# Shaping a minibinder for an Enterococcus DUF5105 protein

A phenylalanine in a loop offers its aromatic ring to a binder of our target, the DUF5105 domain-containing protein from Enterococcus.

Target sequence, possibly one domain of the protein: MDKLNQTINEKNQEIDQLKQQDGTKAKEEVTEAQRKTAEEFGQLAIDKSLSRNELTEKLKDVATQEVIDKLSPVDDDHQHDDYGSYSFTLGDVQTYAQTSSVKEEQNFVVFVDYTIGNPQFKDVKPQKIKGGLTVTEKQVDGQWKVTDFSYFTR

Starting minibinder, 90 residues: GKYTEKQKTRIKKAKLIAIAHARLFNSANNFTLTPIEDDDPDDPVRLEIKIKNKDGDNRITIDVDKDGKYSVLKEKNGDPVEKIEGVFEN

Here is the predicted structure of the unmutated complex.
């Protein structure tokens, strides 16, 4: 009686440890390639000197169409594109994997410094920005792609 | 109505801040200036940007004062979600 109960308890503990290891393994599978993808996305996302068409072409293999549409949204009331009117200079970029990553979803923070201006605003100096993005990647048809993001400033 | 040259410069600063700090939009015409034509030229300029889409009703409010101090307030469905303050470099 007591030996059987002890064996059952030991097996239950062993099962719990294996479940815990599976979660840890998923976090360890974040790769440098996926970090580089998040970094590339972040740099393109804040580059307001790119036209909508240029941005879309550069992101075709990096992000889902839903993300591209979120990045360059259509206002239901207005249909103009101002992206190509701005100057842009990239500064420091630092990209980190977040601890929220699991085997099916990898999350990153991209800290991105940049300077943005408008050449037509001769009386306004370009502005330095300490920016950032959260970036989510998932496998889509066997390829890791950006499936969501959000901006923040720091 | 007419804006002074100082007010025109602050409007340009607000537009630049909107693009730098906000999730911008494909249209320069989705800005609303509130209210500056009949105000003291030293009062802050306010630019409001409203975007309706599948993510909900989003509003971004940018204030730029006469000294180049600015604030950015982002709201989603009426709730504040982010506020940023800074100063334009001269």
């Amino acid at each position: 009686m007591d030996k059987l109960n002890q064996t059952i308890n030991e097996k239950n503990q062993e099962i719990d440890q294996l479940k815990q290891q599976d979660g840890t393994k998923a976090k360890e599978e974040v790769t440098e390639a996926q970090r580089k993808t998040a970094e590339e996305f972040g740099q393109l996302a804040i580059d307001k000197s790119l036209s909508r068409n240029e941005l879309t072409e550069k992101l075709k293999d990096v992000a889902t169409q839903e993300v591209i549409d979120k990045l360059s949204p259509v206002d239901d009331d207005h249909q103009h594109d101002d992206y190509g009117s701005y100057s842009f200079t990239l500064g420091d970029v630092q990209t980190y994997a977040q601890t929220s990553s699991v085997k099916e979803e990898q999350n990153f923070v991209v800290f991105v410094d940049y300077t943005i201006g408008n050449p037509q605003f001769k009386d306004v100096k370009p502005q330095k920005i300490k920016g950032g993005l959260t970036v989510t990647e998932k496998q889509v048809d066997g390829q890791w792609k950006v499936t969501d993001f959000s901006y923040f400033t720091r | 109505g007419k804006y002074t040259e100082k007010q025109k410069t602050r409007i340009k600063k607000a537009k630049l801040i909107a693009i730098a700090h906000a999730r911008l939009f494909n249209s320069a015409n989705n800005f609303t200036l509130t209210p500056i034509e009949d105000d003291d030229p030293d009062d802050p300029v306010r630019l409001e940007i409203k975007i309706k889409n599948k993510d909900g009703d989003n509003r971004i409010t940018i204030d730029v004062d006469k000294d180049g101090k600015y604030s950015v307030l982002k709201e989603k469905n009426g709730d504040p979600v982010e506020k940023i303050e800074g100063v334009f470099e001269n």

That ring is the target's Phe121. At the outset, the binder's first helix lies against it and against target Tyr86, Ile116 and Ile129. Every mutation is in the binder, and each candidate is compared with the baseline, the best design so far. All structures and outcomes here come from computation, and none from experiment.

## Candidate 1

What happens with N26L/S27T/I84E/N90Q?

Result: This is expected to be a much weaker binder, with no reliable placement on the target. Binder Ile84, in strand 5, rests against target Thr153, where a charge may be unwelcome, but the three loop mutations could also be responsible.

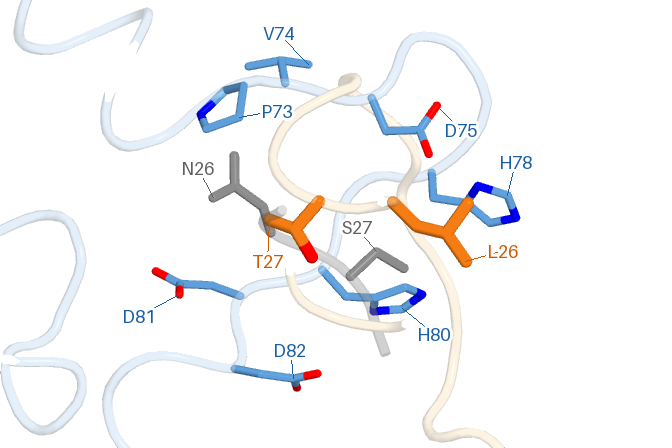
N26L/S27T overlaid on the baseline pose near target Pro73, Asp81 and Asp82, with old side chains gray, new ones orange and target residues blue. Each close-up shows one of several predicted models, with close polar atoms joined by dashes; some don't hold up in repeat predictions, and the text doesn't count them.

## Candidate 2

How does A28H/N29Q/Y70Q/F88Y fare?

Result: A weaker binder is expected. The new loop residue His28 hydrogen-bonds to target Asp76, but the pose shifts and binder Ala20 loses its backbone hydrogen bond to target Tyr114. A bond gained may not repay losses elsewhere.

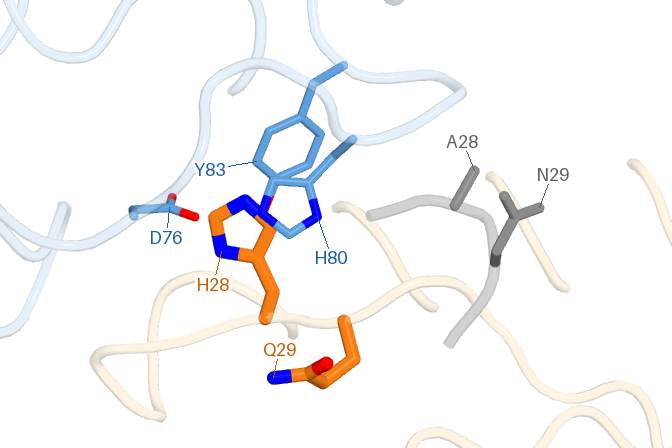
A28H/N29Q near target Asp76, His80 and Tyr83, with the baseline overlaid on the new pose.

## Candidate 3

What do you expect from K12W/I19W/N53M/F88S?

Result: The prediction is a much weaker binder, without a credible pose. In the baseline helix, Lys12 forms a salt bridge with target Asp123, and Ile19 fits among target Lys48, Tyr86 and Ile116. Tryptophans remove that charge pairing and may crowd both sites.

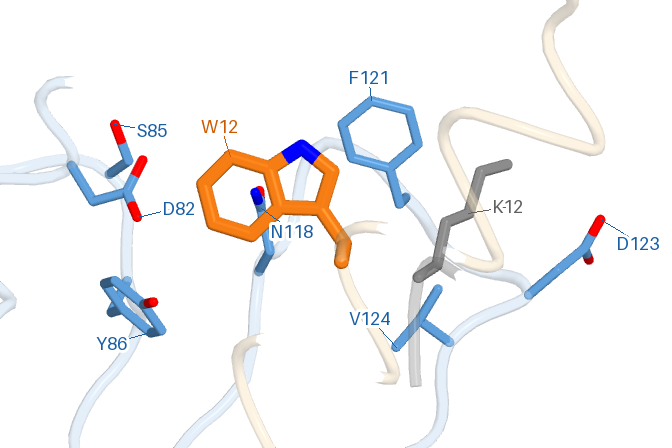
K12W beside target Phe121, Asp123 and Val124.

## Candidate 4

And if we make I19V/S27P/A28D?

Result: It is expected to be a stronger binder and becomes the baseline. As the pose shifts, the binder's smaller Val19 keeps isoleucine's partners and adds target Tyr83. In the following binder loop, Pro27 meets target Tyr83 and Tyr86, while Asp28 hydrogen-bonds to the latter. Engaging these tyrosines plausibly helps, though no mutation can be credited alone.

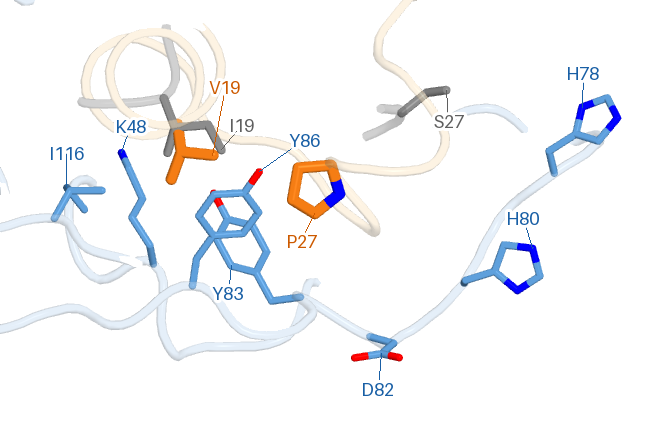
I19V/S27P with target Lys48, Tyr83, Tyr86 and Ile116.

## Candidate 5

Where does K13A/K15I/L16V/F88L take us?

Result: We expect a stronger binder, and all four mutations carry forward. The binder's Ile15 and Val16 both contact target Phe121, and a changed pose brings binder Ile17 against target Gln127. Isoleucine may suit the aromatic ring better than charged lysine does, although its effect is not isolated.

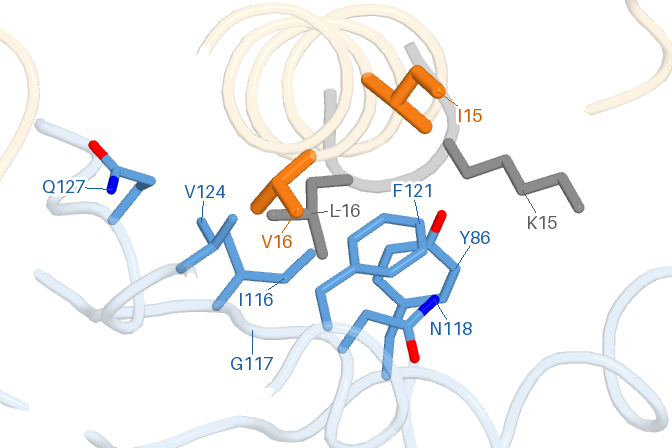
K15I/L16V among target Ile116, Phe121 and Gln127.

## Candidate 6

What does T9Y/K12L/E89F do?

Result: A much weaker binder is expected, and its position is uncertain. The mutations remove side chains that bond to target Asp123, those of binder Thr9 and Lys12, and the glutamate beside target Lys128. These polar surroundings probably suit greasy replacements poorly.

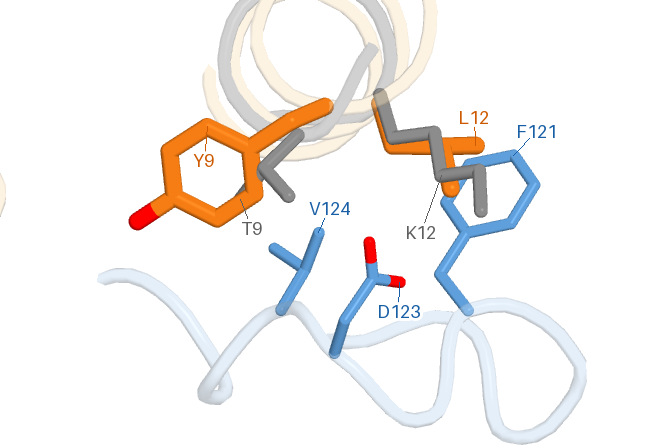
T9Y/K12L overlaid on the baseline pose near target Phe121, Asp123 and Val124.

## Candidate 7

How about V16L/R23F/P35V/N90Q?

Result: This candidate is expected to be a stronger binder, so it replaces the baseline. The restored Leu16 keeps valine's partners and also reaches target Tyr86 and Gly117. Further along the binder helix, Phe23 lies against the target's Lys48 and Phe88, plausibly a better match than a positive arginine beside a lysine. Binder Val35 and Gln90 make little or no contact.

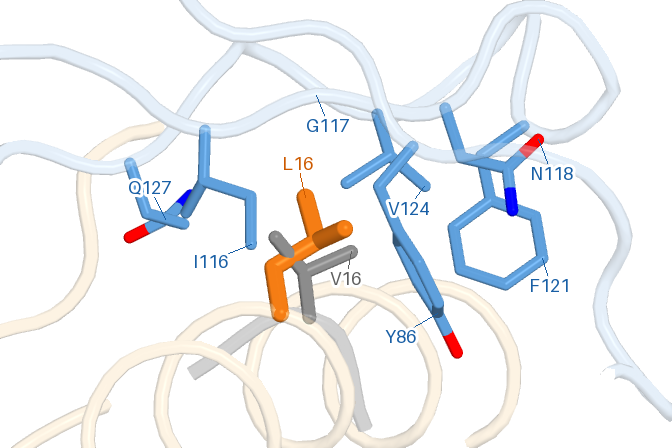
V16L among target Tyr86, Ile116, Gly117 and Phe121.

## Candidate 8

What follows from I15K/L16A/V19I/D28A?

Result: We expect a much weaker binder, with no dependable pose. Alanine at binder position 16 is probably too short to fill the space between target Tyr86, Ile116 and Phe121, though the other mutations may contribute.

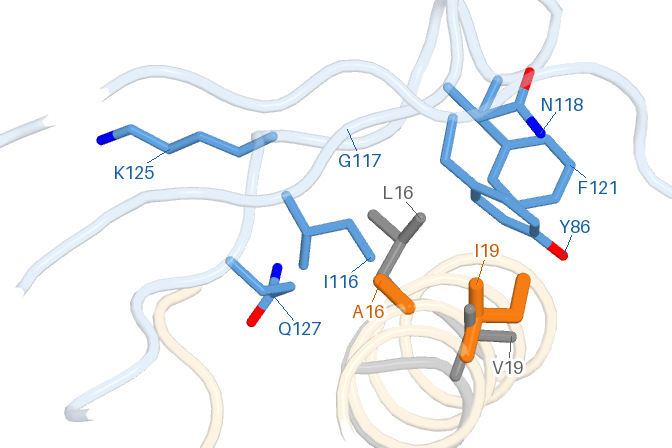
L16A/V19I overlaid on the baseline pose near target Tyr86, Ile116 and Phe121.

## Candidate 9

Which way does V19A/F23Y/P27G/F31R go?

Result: It is expected to be a weaker binder. The new Tyr23 retains phenylalanine's partners and adds target Tyr86, but binder Ala19 no longer reaches target Ile116, and binder Gly27 loses target Lys70. The smaller side chains may leave gaps, and glycine may loosen the loop.

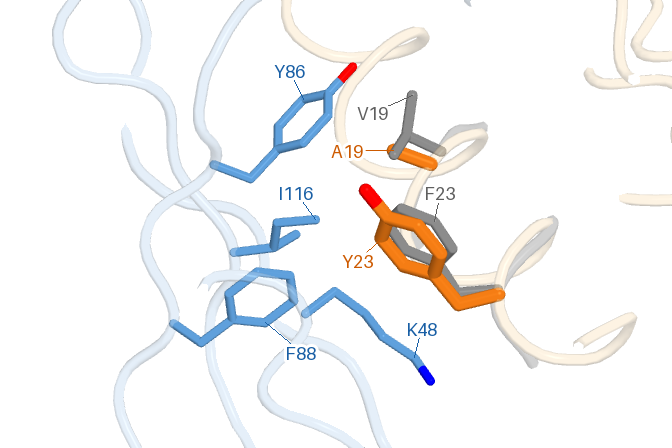
V19A/F23Y with target Lys48, Tyr86, Phe88 and Ile116.

## Candidate 10

What would you predict for I15K/L16E/V19I/K54D?

Result: The expectation is a much weaker binder that cannot be placed with confidence. Glutamate at binder position 16 would bury a charge against target Ile116 and Phe121, a likely cost, although it is not tested alone.

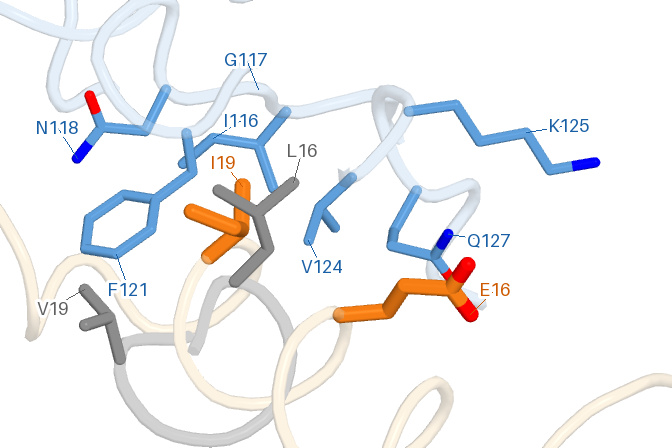
L16E/V19I near target Ile116, Gly117 and Phe121.

## Candidate 11

How does K12R/A13M/I15L/E89N compare?

Result: This one is expected to be a much weaker binder, even though its Arg12 forms a salt bridge with target Asp123. The pose moves, and binder Leu15 only grazes target Phe121. In the binder's tail, Asn89 keeps the backbone hydrogen bond to target Gln127 but leaves target Lys125 and Lys128, perhaps because the attracting negative charge is gone.

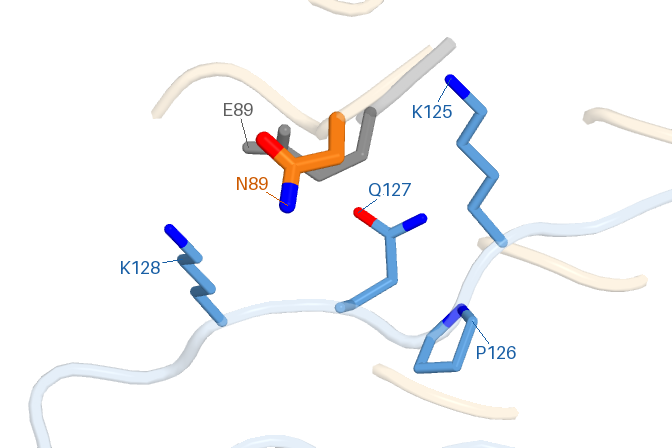
E89N beside target Lys125, Gln127 and Lys128.

## Candidate 12

What comes of I17L/F23K/K52R/E89A?

Result: A much weaker binder is predicted. Binder Ala89 also keeps the backbone bond while losing both target lysines. Binder Lys23 leaves the target's Lys48 and Phe88 for its Tyr151, possibly through charge repulsion, and binder Leu16 and Ala20 slip off target Ile116.

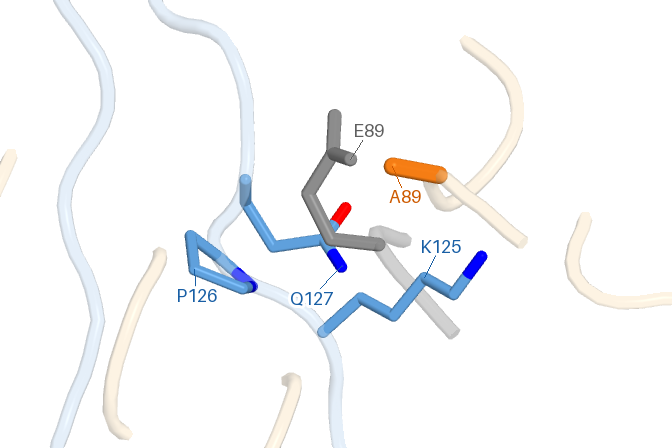
E89A near target Lys125, Pro126 and Gln127, with the baseline overlaid on the new pose.

## Candidate 13

Suppose we make I15V/A20M/N29H/E82Q: what then?

Result: Expect a much weaker binder. Its Met20 reaches additional target residues, Lys48 and Tyr114, but binder positions 15 and 16 both lose target Phe121. The long methionine may prop the helix away from a surface that alanine lets it approach.

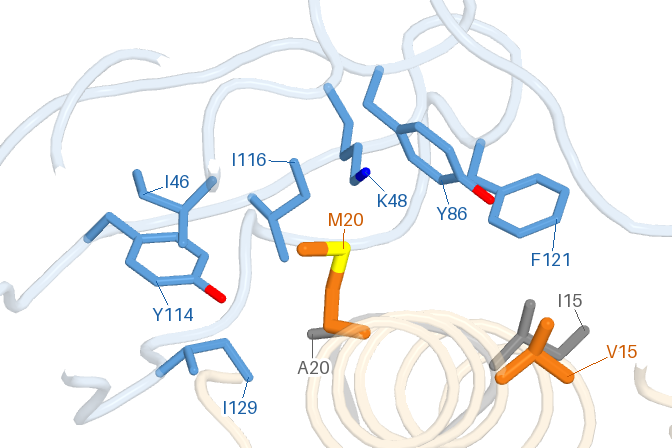
I15V/A20M with target Lys48, Tyr114, Ile116 and Phe121.

## Candidate 14

What is your guess for K12L/L16F/F23D/L88V?

Result: It is expected to be a much weaker binder, and no trustworthy pose emerges. A rigid ring may not fit where binder Leu16 sits, and aspartate removes the aromatic partner of the target's Phe88. We cannot separate these possibilities.

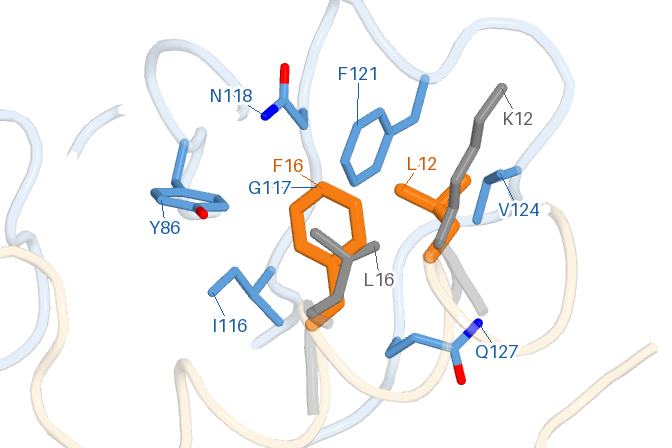
K12L/L16F overlaid on the baseline pose near target Tyr86, Ile116, Phe121 and Val124.

## Candidate 15

How does the design respond to K12W/L24F/P27W/T32S?

Result: We expect a much weaker binder. Its Trp12 keeps lysine's neighbours and its Phe24 reaches target Leu71 and Phe149, but the pose changes. Binder Ala13 and Ile17 lose target Gln127, and binder Val19 loses target Ile116, suggesting that the added bulk displaces the helix.

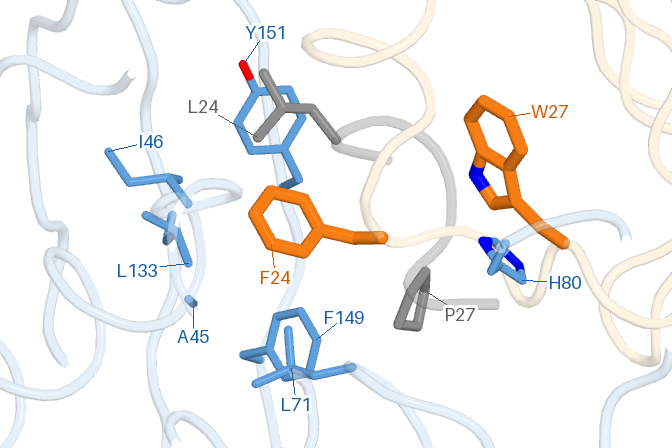
L24F/P27W near target Leu71, His80, Phe149 and Tyr151, with the baseline overlaid on the new pose.

## Candidate 16

And L16E/D28A/K74Y/L88F?

Result: The candidate is expected to be a much weaker binder, with no convincing placement. Binder Glu16 has different companions from those in candidate 10 and the same outcome, supporting the inference that this largely nonpolar site disfavors a carboxylate.

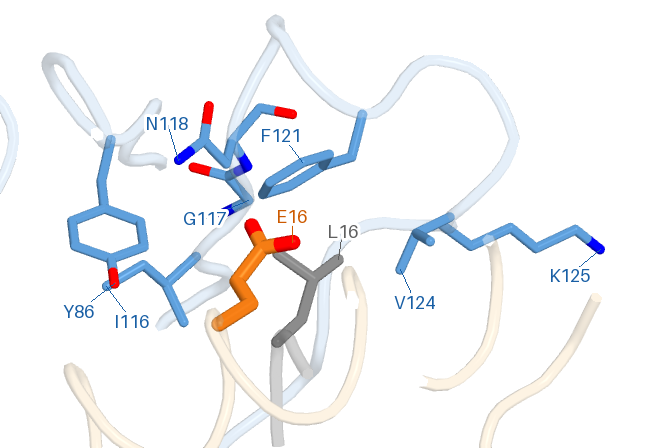
L16E among target Tyr86, Ile116 and Phe121.

## Candidate 17

What should F23R/V35P/L88F give?

Result: These returns to starting residues are expected to give a much weaker binder. Binder Arg23 stays beside target Lys48 but loses the target's Phe88. Since binder positions 35 and 88 make at most glancing contact, the missing ring at 23 is the likeliest explanation.

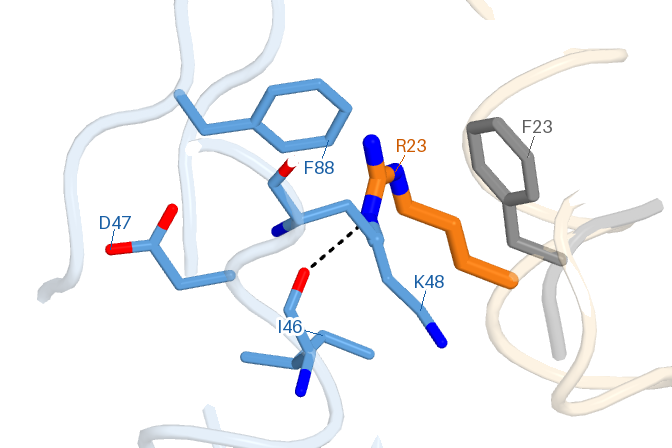
F23R beside target Lys48 and Phe88.

## Candidate 18

What is the effect of T9F/V19Y/T32N?

Result: A weaker binder is expected. Binder Phe9 meets target Val124, while binder Tyr19 gains a hydrogen bond to target Asp82 but gives up target Ile116. As with alanine at 19, that lost nonpolar contact may matter.

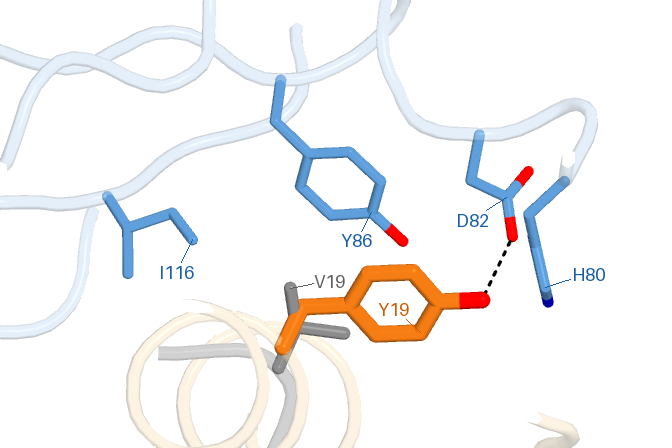
V19Y with target Asp82, Tyr86 and Ile116.

## What this target wants

Candidate 7 is the best design overall, combining the mutations of candidates 4, 5 and 7. It is expected to be a much stronger binder than the starting design.

Final sequence: GKYTEKQKTRIKAAILIAVAHAFLFNPDNNFTLTVIEDDDPDDPVRLEIKIKNKDGDNRITIDVDKDGKYSVLKEKNGDPVEKIEGVLEQ

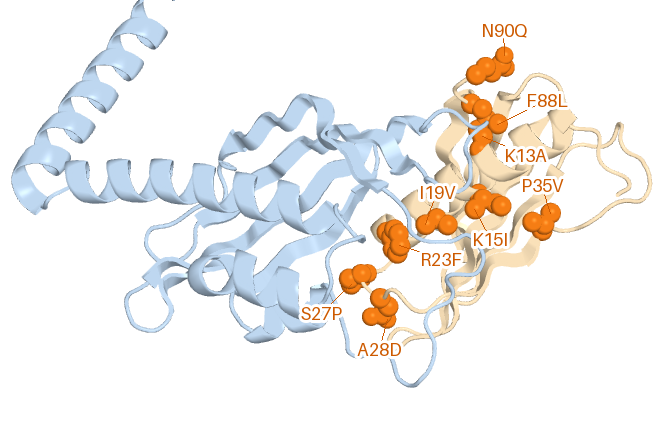
The final complex, with the target pale blue, the binder pale orange and side chains that differ from the start as orange spheres.

The predictions favor a closely fitted, mostly nonpolar face on the binder's first helix, although grouped mutations make each preference an inference. At its center, Leu16 spans target Tyr86, Ile116 and Phe121; valine is tolerated there. Around it, the favored binder residues are Ile15 against target Phe121, a compact Val19 and a small Ala20 against target Ile116, and an aromatic Phe23 against the target's Lys48 and Phe88.

At the edges, the predictions favor keeping binder Lys12 alongside target Phe121 and Val124, Pro27 and Asp28 in the loop after the binder helix, and an acidic binder Glu89 beside target Lys125 and Lys128. They argue against alanine, glutamate or phenylalanine at binder position 16, a charge at 23, and extra bulk at 12, 19, 20 or 24, even when that bulk makes new contacts.